The target was a DUF6968 domain-containing protein.

Target sequence: MPGSRFLSGSDAMIILTHRLRLQSPQGERAIEIAIHQPEPDDRCWTCAYSIGWPDRTRKSQAYGLDALQALVMALQKIGSEIYTSDHHRSGSLRAEGDERGYGFPVPQGLKDMVIGSDADLV

Starting minibinder sequence: SESLFEQARRILVARLKELGITGLSEEQIDAAARAIAEEQRKRHDDPDARLPDLVSEVQRFLLKNGPEGAAEIAEVLAQQ

Predicted complex (target, then binder):
Amino acid sequence: MPGSRFLSGSDAMIILTHRLRLQSPQGERAIEIAIHQPEPDDRCWTCAYSIGWPDRTRKSQAYGLDALQALVMALQKIGSEIYTSDHHRSGSLRAEGDERGYGFPVPQGLKDMVIGSDADLV
Amino acid sequence: SESLFEQARRILVARLKELGITGLSEEQIDAAARAIAEEQRKRHDDPDARLPDLVSEVQRFLLKNGPEGAAEIAEVLAQQ
Repeated sequence: MPGSRFLSGSDAMIILTHRLRLQSPQGERAIEIAIHQPEPDDRCWTCAYSIGWPDRTRKSQAYGLDALQALVMALQKIGSEIYTSDHHRSGSLRAEGDERGYGFPVPQGLKDMVIGSDADLV
Repeated sequence: SESLFEQARRILVARLKELGITGLSEEQIDAAARAIAEEQRKRHDDPDARLPDLVSEVQRFLLKNGPEGAAEIAEVLAQQ
């Protein structure tokens, strides 16, 4: 695709949403996570997502051999962003409800950081 | 204080081990890590998500190039 070197759109349909709770100085807020339908990319698949942090919406993507792997890699990448965030480290971030885990897998190198029911996903 | 190259190399080595990919020389791994670090600089600008982005750049590199591509990149870079 000549001329289309750096545009990654998240125009793909949102197929999954997930919500976390964040304690902030203004009270408790919802953090919305959206995962988009995996799409083919040159020689692989990509899966875009967003994390609605209060300061900024983080938008990114992960990659896989096929649509399913791209989705799994995106879930793991979201997990890694959560566990390495200041919001997790400060203890301000919670799953919706009182489940104690966030509901996302993490890459193998981060498995020691996993809390609560997230350990069952690894 | 770990450089982007050092981070990329460490993540690449860990991912290769996870995937069971063997047979790359240290020179080939270094060349691949340099290419991955360059893609990270070009494509990502969020310092708070550098590690997650770098993990995905390693995956992207391996999907687009494979182990043979890492060897070929090492050969090209060694000629510069």

All structures and outcomes here were computed, and none was measured in an assay.

The first mutant put Glu18Leu + Asp46Glu + Gln59Asn into the binder, and was expected, if tested, to come out behind the baseline, our starting design. The binder's loop residue Asp46 had formed salt bridges with target Arg56 and Arg58, but the longer glutamate held only Arg56. On helix 3, Gln59 had rested against target Tyr63 and Met73, whereas asparagine hydrogen-bonded to the Tyr63 backbone. Leu18, on helix 1, gave up a faint contact with target Gln108. These small losses may have added up.

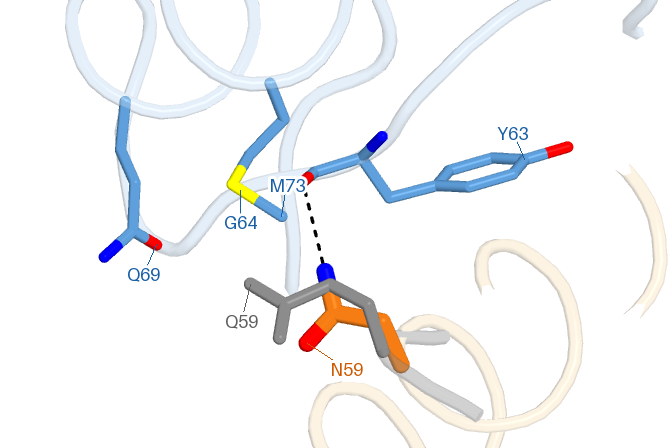
Gln59Asn beside target Tyr63 and Met73, with the old side chain gray, the new one orange and target residues blue. In every panel, a dashed line is a polar contact in that particular model; a bond that most other predictions lack is treated as absent in the text.

By the model's reckoning, Pro52Asp + Ser56Trp + Leu63Trp was a far weaker binder than the baseline. All three swaps lay in helix 3. Pro52 had nestled against target Lys77, Ser80 and Glu81, a patch that aspartate only grazed. Trp56 reached target Met73 but lost serine's hydrogen bond to Lys77, and Trp63 lacked leucine's contact with target Cys44. The binder shifted, perhaps to accommodate two bulky rings.

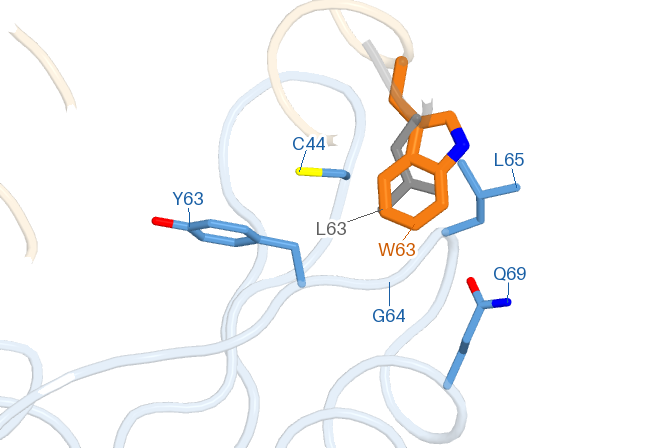
Leu63Trp with target Cys44, Tyr63, Gly64 and Leu65.

For Glu18Gln + Ala49Glu + Arg60Val, predicted affinity was lower than the baseline's. In the binder's loop, Glu49 gained salt bridges to target Arg56 and Arg58, but its neighbour Asp46 let go of Arg58, so the acids may have been competing. Val60 still touched target Tyr63, and Gln18 merely brushed target Gln76. As the binder moved, its Asp48 also came near target Asp86, a potentially repulsive pairing.

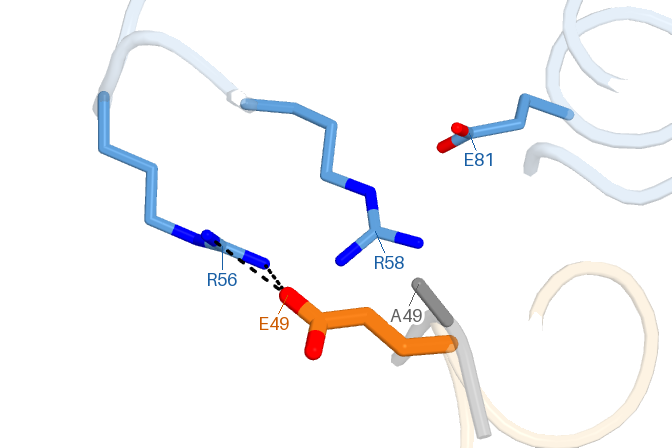
Ala49Glu with target Arg56, Arg58 and Glu81.

In a test, Asp46Glu + Arg60Gln + Leu63Phe would be expected to fall far behind the baseline. No reliable placement of the binder emerged, so I could reason only from the old contacts. Asp46 had paired with the target's arginines, Arg60 had leaned on target Tyr63, and Leu63 had fitted against target Cys44, Tyr63, Gly64 and Leu65. A rigid phenyl ring may have suited that patch poorly, though its effect was not isolated.

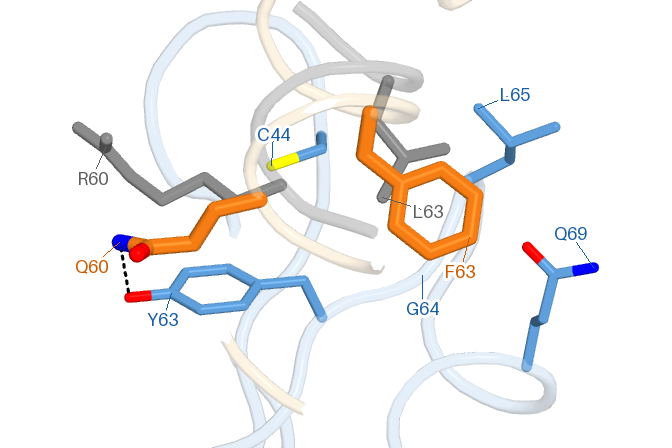
Leu63Phe and Arg60Gln with target Cys44, Tyr63 and Leu65.

The model judged Arg15Met + Ser56Ala + Lys64His a much weaker binder than the baseline. Ala56, lacking a hydroxyl, touched target Lys77 without hydrogen-bonding to it. Further along helix 3, Lys64 had made a salt bridge with target Asp41 and a hydrogen bond to the backbone of Asp42. Histidine, shorter and mostly uncharged, kept neither. Met15 lost a glancing contact with target Met73, and the binder shifted. The missing polar links offered a plausible explanation.

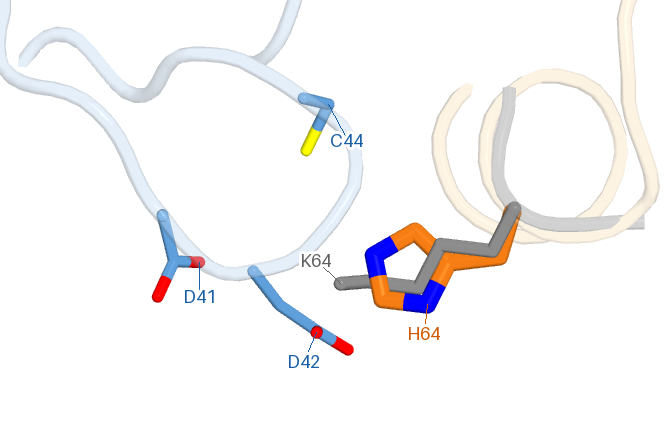
Lys64His with target Asp41, Asp42 and Cys44.

With Ala49Thr + Asp53Glu + Ser56Pro, computed affinity dropped far below the baseline's. The model could not settle on a bound arrangement. Ala49 had been peripheral, but Asp53 had bridged target Arg58 and Lys77 while hydrogen-bonding to Ser60. I suspected the proline most, since it removed the hydroxyl that met target Lys77 and could also have distorted helix 3.

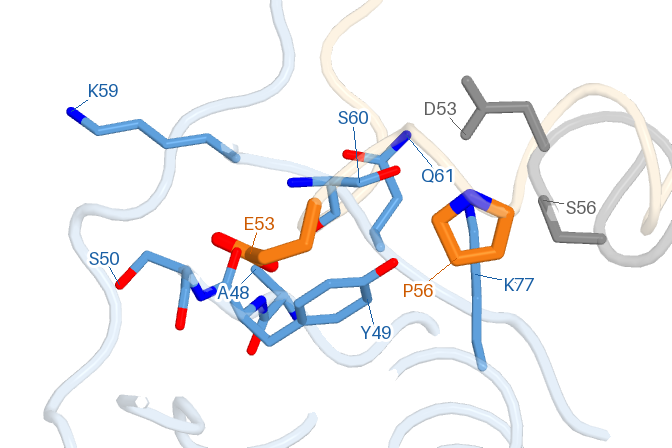
Ser56Pro and Asp53Glu laid onto the baseline's pose, with target Ser60, Gln61 and Lys77.

Had Asp46Gln + Gln59Tyr + Leu63Trp been tested, the prediction was that it would trail the baseline by a wide margin. Its position on the target was uncertain too. Glutamine removed the loop charge that had faced target Arg56 and Arg58, while large aromatics replaced the helix 3 side chains lying against target Tyr63. Crowding along that target strand was one possible cause.

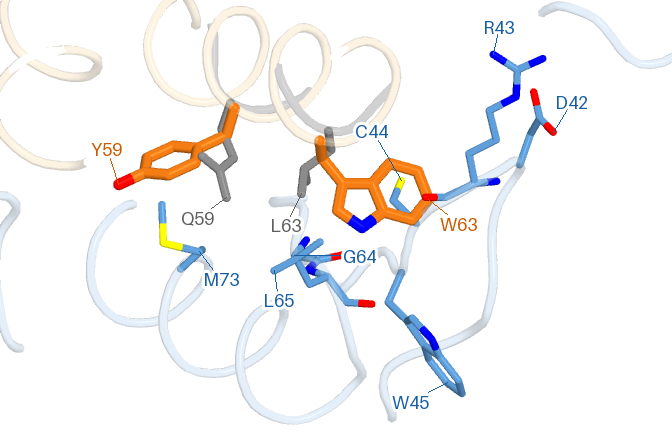
Leu63Trp and Gln59Tyr laid onto the baseline's pose, with target Cys44, Gly64, Leu65 and Met73.

As modelled, Ser56Val + Arg60Trp + Leu63Ser bound far more weakly than the baseline. The original residues lined one face of helix 3, and each had touched target Tyr63. Valine removed a hydroxyl, tryptophan replaced a flexible, charged chain, and serine stripped away leucine's hydrophobic surface. Without a trustworthy structure, I could not say which mattered most.

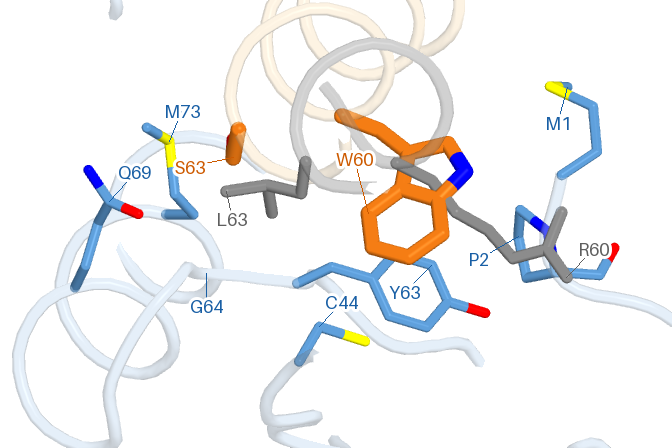
Leu63Ser and Arg60Trp with target Cys44, Tyr63 and Gly64.

The mutant Arg43Tyr + Gln59Phe + Arg60His had much lower predicted affinity than the baseline. The binder's Arg43, on helix 2, had hydrogen-bonded to target Tyr63, and its Gln59 had lain against the same residue. Neither replacement found a lasting partner, although His60 stayed on that tyrosine. The binder moved, and its Asp46 parted from target Arg58. The new rings apparently offered little in return for what was lost.

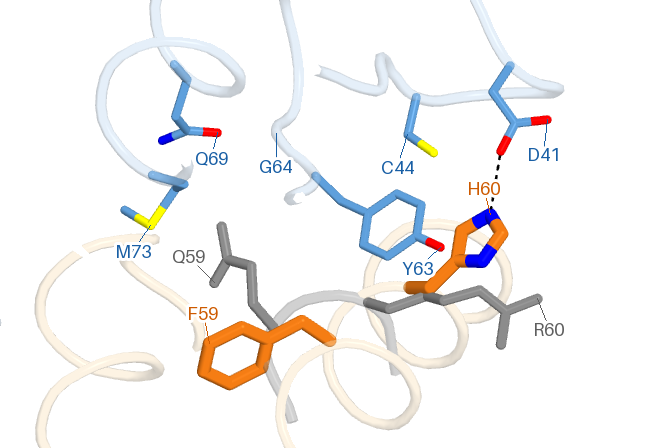
Gln59Phe and Arg60His with target Asp41, Tyr63 and Met73.

Put to a test, Glu18Tyr + Arg43Tyr + Leu63Met was expected to finish far behind the baseline. Met63 kept target Gly64 and Leu65 but lost Cys44 and Tyr63, suggesting that branched leucine filled this spot better. Tyr18 made no stable contact, and Tyr43 lay against target Arg5. That arginine also paired with binder Glu57, but sat close to the like charge of binder Arg60, which may have offset the gain.

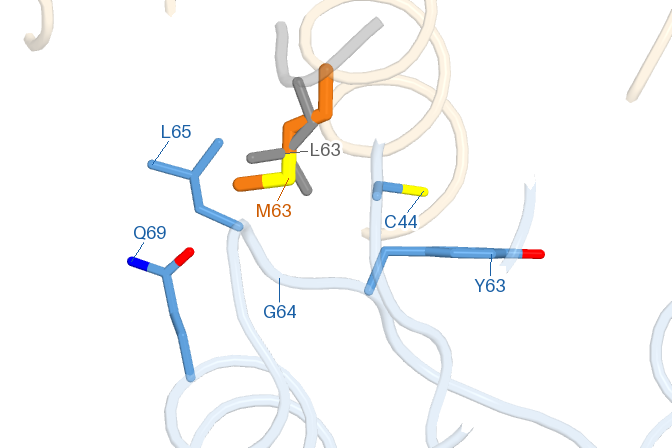
Leu63Met with target Cys44, Tyr63, Gly64 and Leu65.

The calculation made Asp46Leu + Asp53Glu + Arg60Tyr a far weaker binder than the baseline. Glu53 preserved aspartate's partners, and Tyr60 spread across target Arg5, Cys44 and Tyr63 while hydrogen-bonding to Asp41. Leu46, however, could form no salt bridges, and in the shifted complex binder Arg43 and Gln59 came away from target Tyr63. This mix of gains and losses did not readily explain so large a drop.

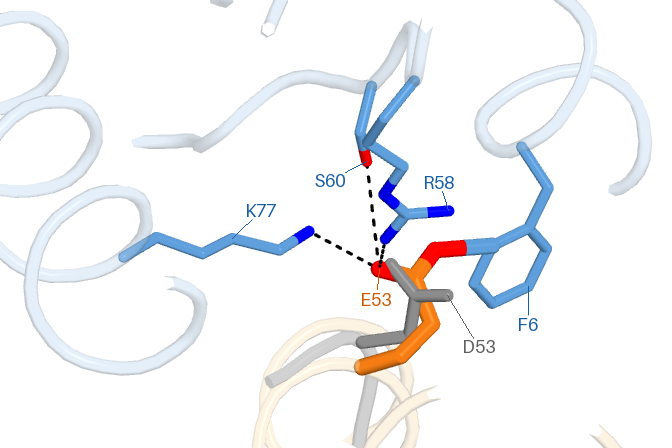
Asp53Glu with target Arg58, Ser60 and Lys77.

For Asp46Pro + Ser56Val + Gln59Lys, modelled affinity was far below the baseline's. There was no dependable complex to inspect. Proline took the acid from position 46, valine could not reproduce serine's hydrogen bond to target Lys77, and lysine put a charge where glutamine had met target Tyr63 and Met73. Any of these could have contributed.

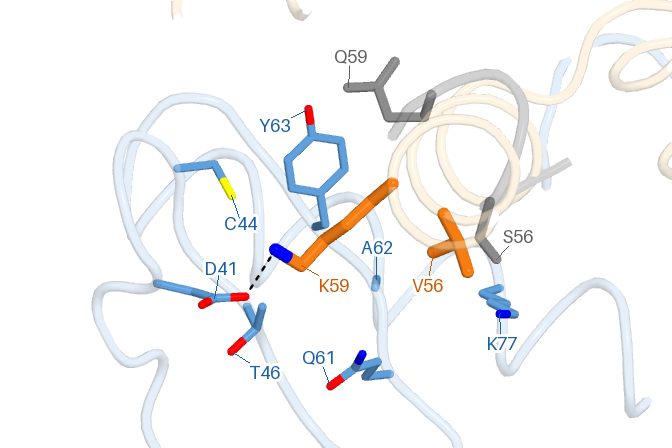
Ser56Val and Gln59Lys with target Tyr63 and Lys77.

At the bench, Glu18Leu + Ser56Ala + Lys64Phe would be predicted to lag far behind the baseline. This mutant could not be placed with confidence either. Glu18 had only skimmed the target, but the other swaps removed the hydroxyl serving target Lys77 and the amine serving target Asp41. That echoed the earlier mutant containing Ser56Ala + Lys64His, though neither separated the two positions.

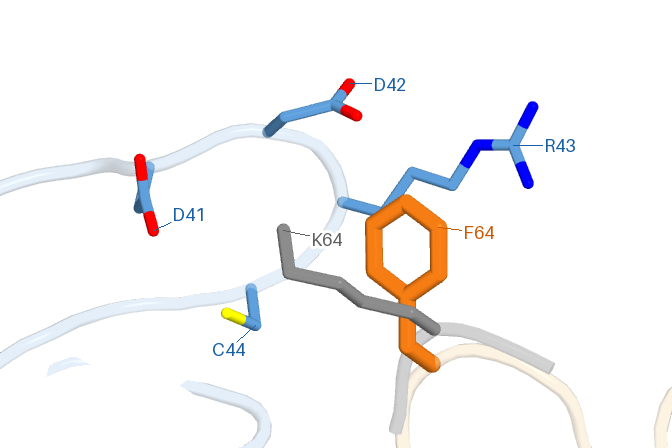
Lys64Phe laid onto the baseline's pose, with target Asp41, Asp42, Arg43 and Cys44.

By the model's estimate, Ile11Phe + Arg15Phe + Asn65Tyr was a stronger binder than the baseline, and all three swaps were carried forward. On helix 1, Ile11 had lacked a steady partner and Arg15 had scarcely reached target Met73. Now Phe11 lay against target Ser80 and Leu110, while Phe15 settled among target Met73, Gln76, Lys77, Ser80 and Pro107. On helix 3, Tyr65 added just a light touch on target Arg43.

The binder repositioned, bringing its Arg10 to target Leu110 and Asp112, and its Ala14 to target Gly109. It gave up the salt bridges from its Asp46 and the hydrogen bond from its Arg43. I inferred that burying a largely unused, partly hydrophobic surface under helix 1 more than repaid those losses, although no single swap could claim the credit.

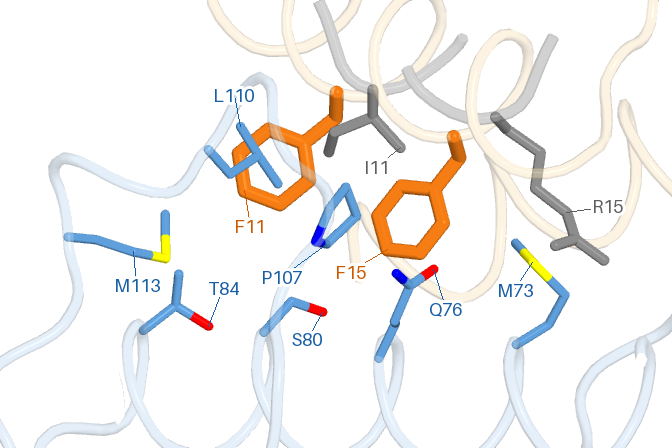
Arg15Phe and Ile11Phe, with the old binder laid onto the new pose, beside target Met73, Ser80, Pro107 and Leu110.

With Arg10Glu + Asp53Ala + Leu63Ala, predicted affinity was far lower than that of the new baseline, which stayed in place. The model found no convincing way to seat this mutant. Glu10 reversed a charge that had paired with target Asp112, Ala53 removed the acid between target Arg58 and Lys77, and Ala63 cut back the side chain covering target Tyr63, Gly64 and Leu65. Several anchors were probably disturbed at once.

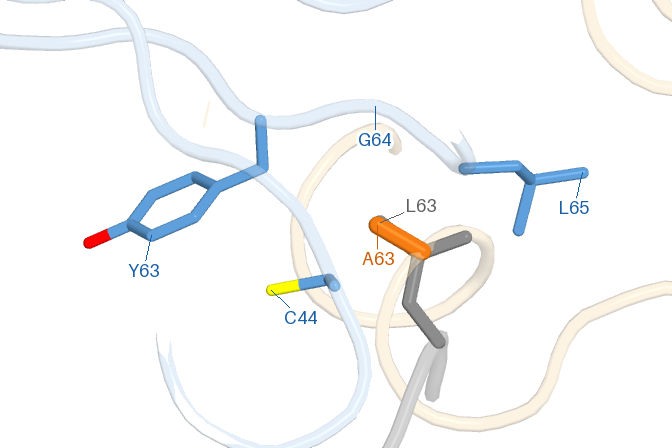
Leu63Ala with target Cys44, Tyr63, Gly64 and Leu65.

If tested, Pro52Leu + Arg60Lys + Ala78Arg was expected to come out ahead of the baseline, and these swaps were kept. Early in helix 3, Pro52 had touched target Lys77 and Glu81, whereas leucine lay against Ser80 and Glu81. Lys60 did what arginine had done in this baseline, pairing with target Asp41 and resting on Tyr63. Arg78, on helix 4, had no lasting target contact, like the alanine before it.

Binder Asp53 was no longer close to the like charge of target Glu81, which may have helped. Yet binder Arg10 lost its salt bridge to target Asp112, and binder Leu63 left target Cys44, so the contacts explained the gain only in part.

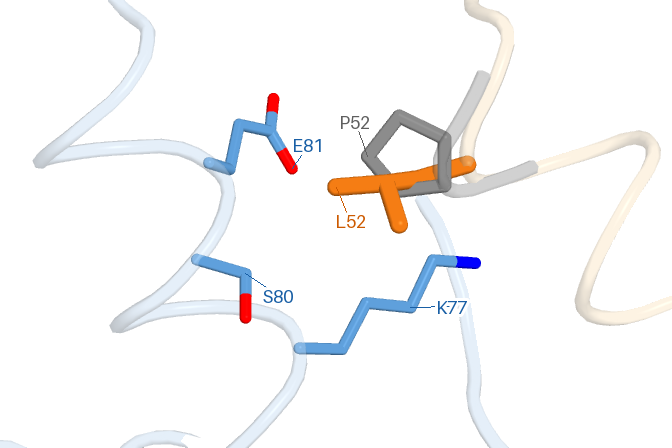
Pro52Leu with target Lys77, Ser80 and Glu81.

The best design overall thus carried Ile11Phe + Arg15Phe + Pro52Leu + Arg60Lys + Asn65Tyr + Ala78Arg. It was predicted to bind far better than the start, through a confidently modelled interface.

Final sequence: SESLFEQARRFLVAFLKELGITGLSEEQIDAAARAIAEEQRKRHDDPDARLLDLVSEVQKFLLKYGPEGAAEIAEVLRQQ

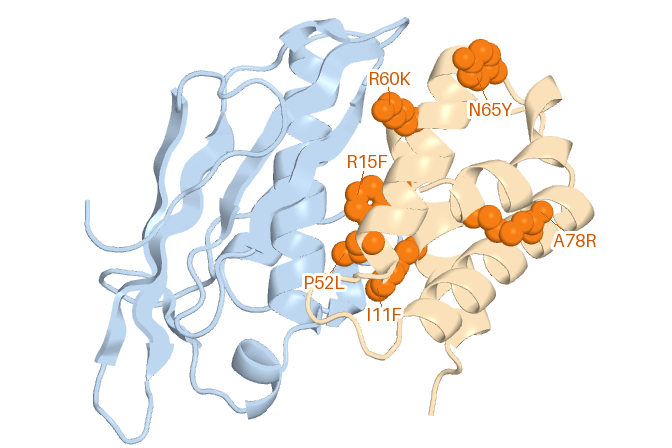
The whole final complex, with the target pale blue, the binder pale orange and side chains that differ from the start as orange spheres.

So what did this target want? On binder helix 1, the predictions favored hydrophobic side chains: Phe11 and Ala14 against target Leu110, Phe15 among target Gln76, Lys77, Ser80 and Pro107, and Leu19 against target Met73. Binder Glu18, marginal at first, ended up hydrogen-bonding to target Gln76 and the backbone of Gln108.

On helix 3, they favored leucine at 52, an acid at 53 between target Arg58 and Lys77, and a small hydroxyl at 56 for that same lysine. A long, positive side chain at 60 suited target Asp41 and Tyr63, leucine at 63 covered target Tyr63, Gly64 and Leu65, and lysine at 64 lay along target Asp42, Arg43 and Cys44. The binder's loop was more negotiable, since its Asp48 eventually took over the pairing with target Arg56.

The predictions argued against aromatics at binder positions 56, 59, 60, 63 and 64, against shrinking Leu63, and against losing the polar groups at 53 and 56. Because every swap came with others, these were preferences among combinations. The favored combination kept helix 3 close to its original chemistry and placed the new aromatic packing mainly on helix 1.